# Minibinder variants against Arabidopsis PsbQ-like protein 3

The target was chloroplastic PsbQ-like protein 3 from Arabidopsis thaliana: SSSANAADFFNFGAPPPEPERTVELAQEGLRKNAENIKRIKEIMIEKKLWKEGGKELRRSASNMKQDFYLIIQAKPPKDRPLFRSLYSSLFNSITKMDYAARDGDETKVLEYYINIVAILDDIFPRI

Starting binder: SKEVEEEVAALERIAESLIRIVRKHLEEETADYFQGMLGDFLVDAADADTPEKVSKLIKKLEKIIEEILKKGDFEQARRYLEFLRRFRAKR

The predicted pose of the binder on its target:
């Protein structure tokens, strides 16, 4: 960005953003939250804790979105459409898993979890 | 263009600031919701390379801020909303 953008933010009282996370930390966070989705699936299906599992799923998803954004920012512009597509596939599937959990639909939760794993298996070798 | 890149960077900085505001001041489930919306915004912004896409991003961010302000009286969020509305009006 240019100094004009910084001056505009200063005039409106916006503090300059300070990145707190590296790409390496974002990759680690994405992996940790992917493991957490496995634990959440187990909570939902085995313990029937649908509401608690849904809350944890939404929390994990929101953090994964932040991590994935940092990863996309680190990619050359020519590669970003691929990662945007993977982002959409992942989070659409997570949203469907969340909706299935709201219905207590064990079969659909497992179906979407399996799809999430397949998408993550496609993501992790590329980041 | 350089102008589009600078505009996108400003929008990204606003979104990141809003994430910090919602994380600091709202309950966790509500903060998770807005962080998710702002994460989607950031990914859309990362691929914006035309003035038309910037205009759409501004409208999206304005709507997100409006929803945040229904949950709390955040002076900084109001200042971002005012800035965005004026910025969009000039386009």
């Amino acid at each position: 960005s240019s100094s004009a953008n910084a001056a505009d933010f200063f005039n409106f009282g916006a503090p300059p953003p300070e990145p707190e996370r590296t790409v390496e930390l974002a990759q680690e966070g994405l992996r940790k939250n992917a493991e957490n989705i496995k634990r959440i699936k187990e909570i939902m299906i085995e313990k029937k804790l649908w509401k608690e599992g849904g809350k944890e799923l939404r929390r994990s998803a929101s953090n994964m979105k932040q991590d994935f954004y940092l990863i996309i920012q680190a990619k050359p512009p020519k590669d970003r459409p691929l990662f945007r597509s993977l982002y959409s596939s992942l989070f659409n599937s997570i949203t469907k898993m969340d909706y299935a959990a709201r219905d207590g639909d064990e079969t659909k939760v497992l179906e979407y979890y399996i799809n999430i794993v397949a998408i993550l298996d496609d993501i992790f070798p590329r980041i | 263009s350089k102008e589009v890149e600078e505009e996108v960077a400003a929008l990204e900085r606003i979104a990141e600031s809003l994430i910090r505001i919602v994380r600091k001041h709202l309950e966790e489930e509500t903060a998770d919701y807005f962080q998710g919306m702002l994460g989607d915004f950031l990914v859309d912004a990362a691929d914006a390379d035309t003035p038309e896409k910037v205009s759409k991003l501004i409208k999206k961010l304005e709507k997100i801020i409006e929803e945040i302000l229904k949950k709390g009286d955040f002076e900084q969020a109001r200042r971002y909303l005012e800035f965005l509305r004026r910025f969009r009006a000039k386009r």

All structures and outcomes here came from computed predictions of the interface, not from measurements.

## The target's N-terminal segment and helical face

The first design changed binder arginine 13 to asparagine, glycine 39 to methionine and arginine 79 to methionine, in helices 1, 2 and 4 respectively. Arg13 had no consistent partner, Gly39 grazed target Tyr87, and Arg79 lay against target Phe12. The combination was predicted to impair binding, so the starting binder remained the template for further changes. Asn13 met target Ala14 and Pro15, Met39 reached Tyr69, Arg84 and Tyr87, and Met79 kept Phe12. The binder also docked differently, and no single change could be blamed.

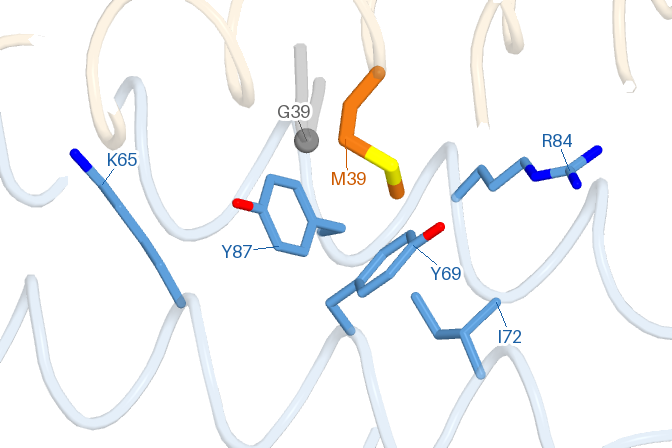
Glycine 39 to methionine (old residue gray, new orange), with target Lys65, Tyr69, Ile72, Arg84 and Tyr87 in blue. Only one of the repeated predictions is pictured each time, with dashes for its possible hydrogen bonds; the discussion ignores those that don't recur across predictions.

Next came glutamate 6 to leucine in binder helix 1, where the glutamate had only brushed target Ser2. This was computed to be favorable and became the template. Leu6 rested on target Ala6, and binder Arg13 gained contact with target Phe10. A nonpolar side chain probably suited alanine's methyl group better than a carboxylate did.

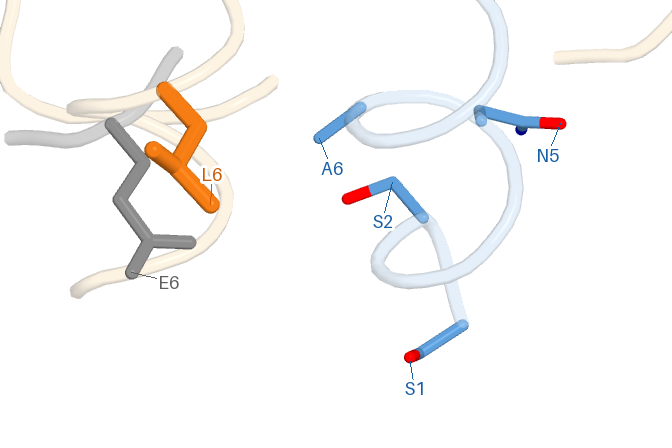
Glutamate 6 to leucine, with target Ser1, Ser2, Asn5 and Ala6.

In binder helix 2, changing glutamate 29 to threonine replaced a residue that leaned on target Lys55 and formed a salt bridge with Arg58. The change was predicted to impair binding and was dropped. Thr29 hardly reached target Lys55 and Arg59, suggesting that this basic patch preferred a longer, negatively charged partner.

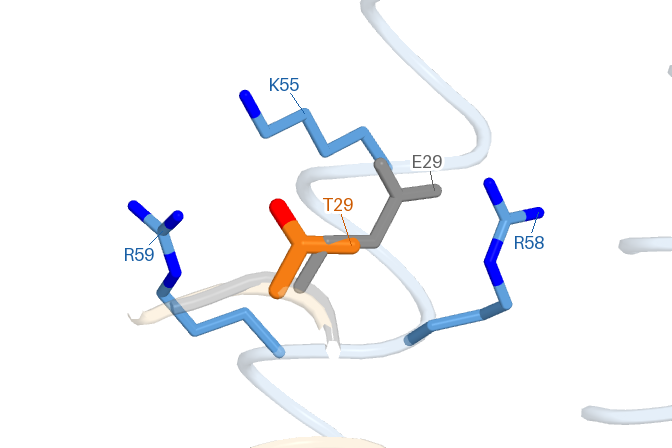
Glutamate 29 to threonine, with target Lys55, Arg58 and Arg59.

Another design paired isoleucine 19 to glutamine in helix 1 with arginine 79 to isoleucine. In the template, these binder residues only skimmed target Gln66 and Phe12, respectively. The pair was computed to be unfavorable and was left behind. Gln19 hydrogen-bonded to Gln66 and Ile79 packed against Phe12, but binder Glu29 and Gln35 lost their packing against target Lys55 and Ser62. Those losses may have outweighed the local gains.

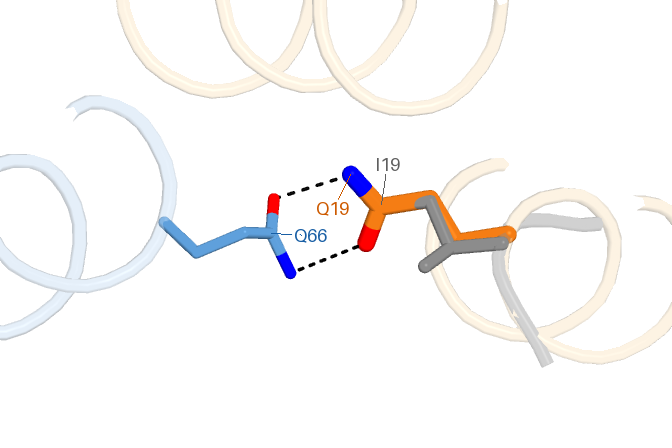
Isoleucine 19 to glutamine beside target Gln66.

Binder Val43, in helix 2, sat among target Tyr69, Ile72, Arg84 and Tyr87. Changing valine 43 to asparagine was predicted to impair binding, and valine stayed. Asn43 hydrogen-bonded to Arg84 and still touched Tyr87, but lost Tyr69 and Ile72. An amide is costly to take out of water, and one hydrogen bond probably could not repay the lost hydrophobic packing.

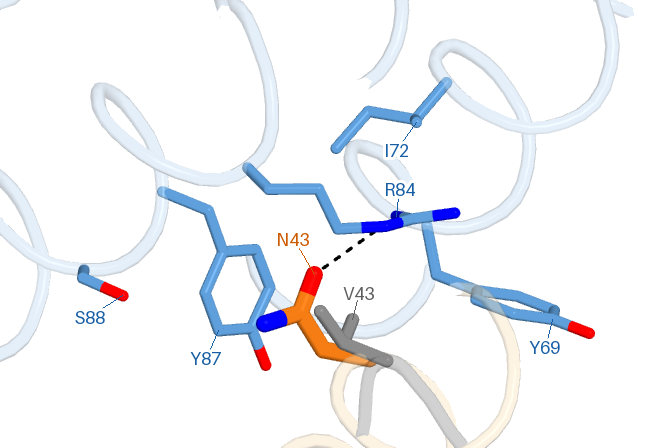
Valine 43 to asparagine among target Tyr69, Ile72, Arg84 and Tyr87.

## Around target Glu18, Phe10 and Gln66

Arginine 20 to glutamine altered a binder helix 1 residue that lay along target Glu18 and formed a salt bridge with it. The result was computed to be slightly unfavorable, leaving the template unchanged. Gln20 preserved the packing without the charge pairing, which plausibly explained the small cost.

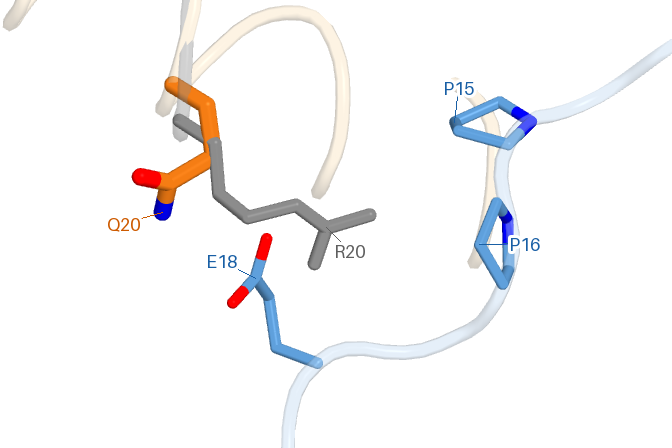
Arginine 20 to glutamine, with target Pro15, Pro16 and Glu18.

The following design changed arginine 13 to tyrosine, alanine 46 to leucine and phenylalanine 87 to leucine, in binder helices 1, 2 and 4. Arg13 had contacted target Phe10 and Pro15, Ala46 had scarcely reached Gln73 and Arg84, and Phe87 had rested on Phe9. Together they were predicted to improve binding, and all three entered the template.

Tyr13 packed against target Phe9 and Phe10, Leu46 against Tyr69, Ile72 and Gln73, and Leu87 against Asn5. Binder Asp32 and Asp44 also gained salt bridges to target Arg59 and Arg84, although binder Glu12 lost its hydrogen bond to Tyr69. Aromatic packing at position 13 and better filling at 46 were both plausible contributors, but neither was tested alone.

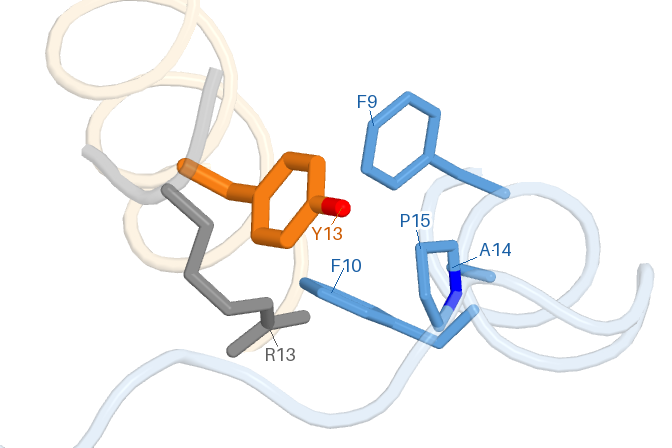
Arginine 13 to tyrosine, with target Phe9, Phe10, Ala14 and Pro15.

Glutamine 35 to alanine shortened a binder helix 2 residue that hydrogen-bonded to target Asn63 and the Ser62 backbone while touching Ser62 and Gln66. Predicted binding was about the same, and the template kept glutamine. Ala35 made only glancing contact with Ser62 and Gln66. Perhaps the hydrogen bonds offered little over bonds to water, or gains elsewhere compensated, including the restored bond from binder Glu12 to target Tyr69.

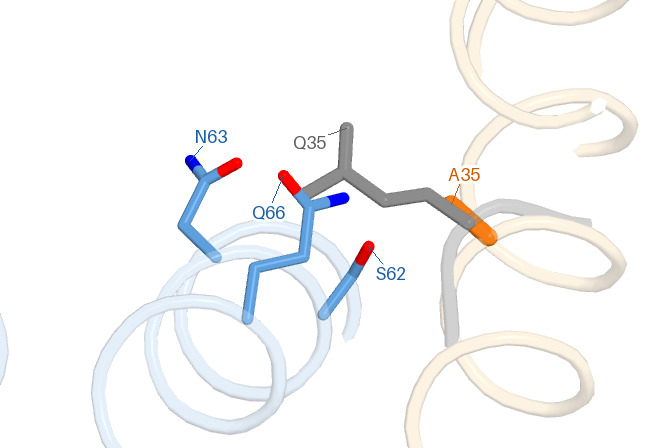
Glutamine 35 to alanine, with target Ser62, Asn63 and Gln66.

Binder helix 1 then received glutamate 16 to leucine and isoleucine 19 to valine. Both old residues grazed target Gln66, and Glu16 also grazed Tyr69. The pair was computed to be slightly favorable and was carried forward. Leu16 and Val19 still hardly met Gln66, so their own contacts did not explain the gain. Elsewhere, binder Glu12 and Gln35 gained hydrogen bonds to target Tyr69 and Ser62.

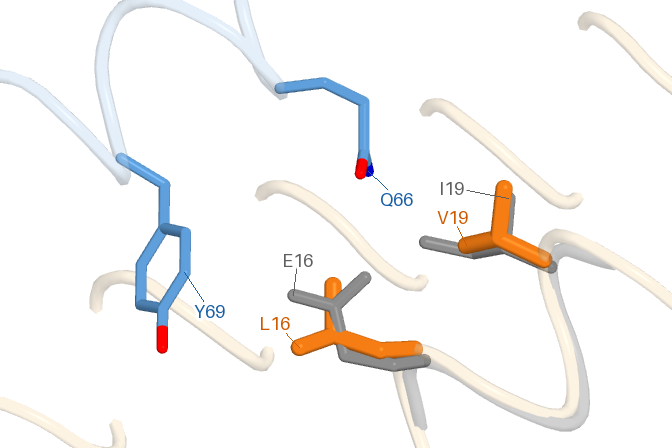
Glutamate 16 to leucine and isoleucine 19 to valine, with target Gln66 and Tyr69.

## The aromatic patches at target Phe9 and Tyr69

Binder Ile14, in helix 1, rested against target Phe9. Changing isoleucine 14 to methionine was computed to be neutral and was not kept. Met14 touched the same ring, suggesting that either hydrophobic shape could serve.

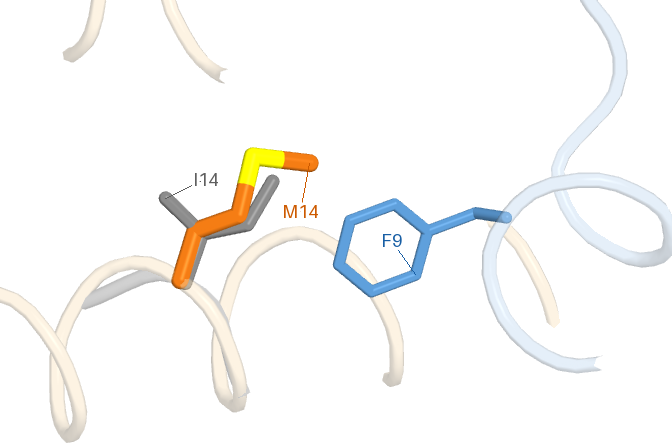
Isoleucine 14 to methionine beside target Phe9.

One design combined valine 19 to asparagine and arginine 23 to histidine in binder helix 1 with glycine 39 to tyrosine. The old target contacts were all faint: Val19 with Gln66, Arg23 with Ser62 and Asn63, and Gly39 with Lys65, Gln66 and Tyr87. Predicted binding hardly moved, and the template stood. Asn19 and His23 had no lasting partners, while Tyr39 packed against target Lys65, Gln66 and Tyr69 and hydrogen-bonded to Gln66. The binder shifted, trading some helix 1 contacts at target Ala6, Phe9 and Phe10 for others at Asn11 and Phe12, so gains and losses may have cancelled.

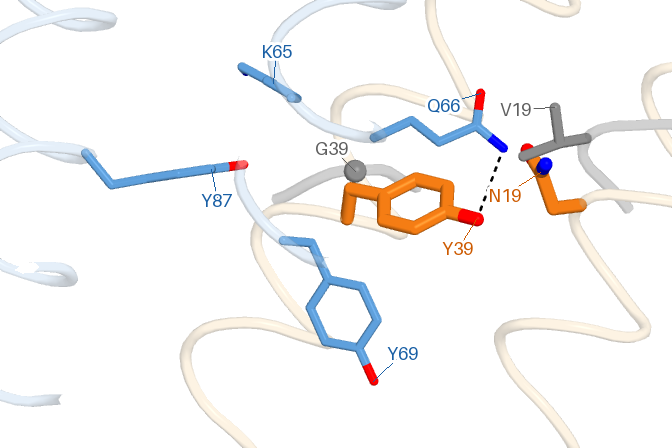
Glycine 39 to tyrosine and valine 19 to asparagine, with target Lys65, Gln66, Tyr69 and Tyr87.

Valine 43 to isoleucine enlarged the binder residue nestled among target Tyr69, Ile72, Arg84 and Tyr87. It was computed to make little difference, so valine remained. Ile43 held all those partners except Ile72. Since asparagine had been unfavorable here, nonpolar character seemed to matter more than exact size.

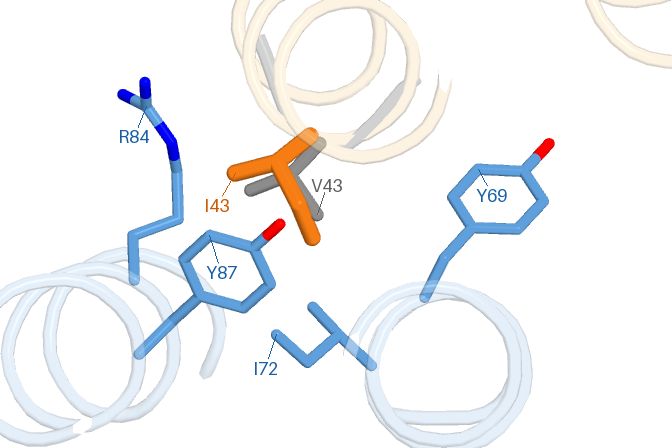
Valine 43 to isoleucine among target Tyr69, Ile72, Arg84 and Tyr87.

Isoleucine 14 to leucine came with phenylalanine 83 to tyrosine in helix 4, replacing two binder residues that touched target Phe9. Predicted binding was essentially unchanged, and neither was adopted. Both new residues contacted target Phe9 and Phe12, and Tyr83 also touched Asp8 and hydrogen-bonded to the Asn5 backbone. However, binder Ala9, Ala10 and Tyr13 lost target Phe10, possibly offsetting those additions.

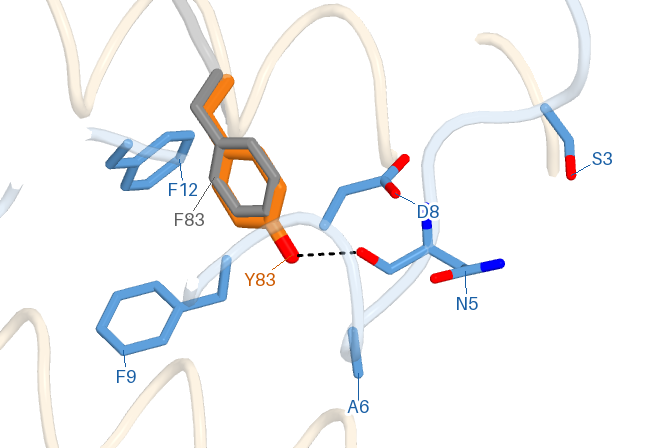
Phenylalanine 83 to tyrosine, with target Asn5, Asp8, Phe9 and Phe12.

Arginine 20 to glutamine returned alongside leucine 46 to methionine. Binder Arg20 had formed a salt bridge with target Glu18, and Leu46 had covered target Tyr69, Ile72 and Gln73. The pair was computed to be roughly neutral and was not retained. Gln20 again touched Glu18 without the salt bridge, while Met46 kept leucine's partners. This fitted a modest role for the charge pair, although methionine could have masked a small loss.

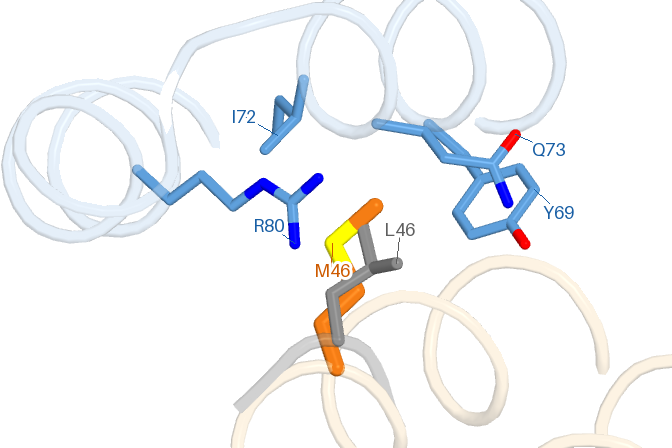
Leucine 46 to methionine, with target Tyr69, Ile72, Gln73 and Arg80.

## The whole interface

The best design carried Leu6, Tyr13, Leu16, Val19, Leu46 and Leu87. It was predicted to bind far better than the start, with a confidently modelled interface.

Its sequence: SKEVELEVAALEYIALSLVRIVRKHLEEETADYFQGMLGDFLVDALDADTPEKVSKLIKKLEKIIEEILKKGDFEQARRYLEFLRRLRAKR

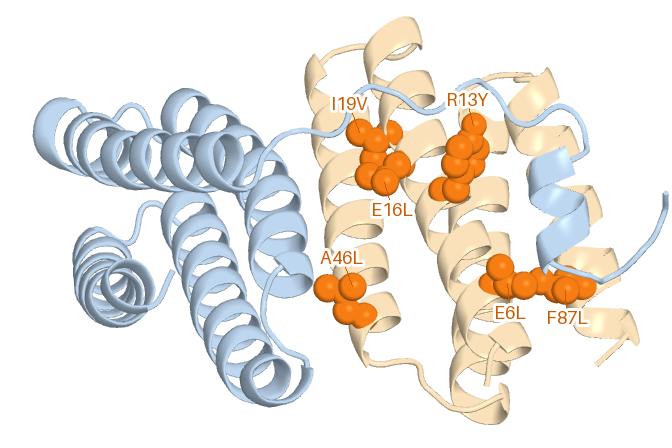
The final complex, with the target pale blue, the binder pale orange and side chains differing from the start as orange spheres.

The predictions favored covering two hydrophobic patches. Binder Ala9, Ala10, Tyr13, Ile14, Tyr80 and Phe83 gathered around target Phe9 and Phe10, with leucine preferred over glutamate at nearby binder position 6. Binder Leu42, Val43 and Leu46 covered the area around target Tyr69, where position 43 did best with valine or isoleucine.

They also favored complementary charges. Binder Glu28, Glu29 and Asp32 faced target Arg58 and Arg59, while binder Asp40 and Asp44 paired with target Lys65 and Arg84, though only Glu29 among these was tested. Binder Arg20 appeared to add a little at target Glu18.

The predictions argued against a polar amide at binder position 43 and a short, neutral residue at 29. Both designs replacing Arg79 also fared worse, though that change was never isolated. Additional contacts were no guarantee of better predicted binding, especially when existing packing was lost.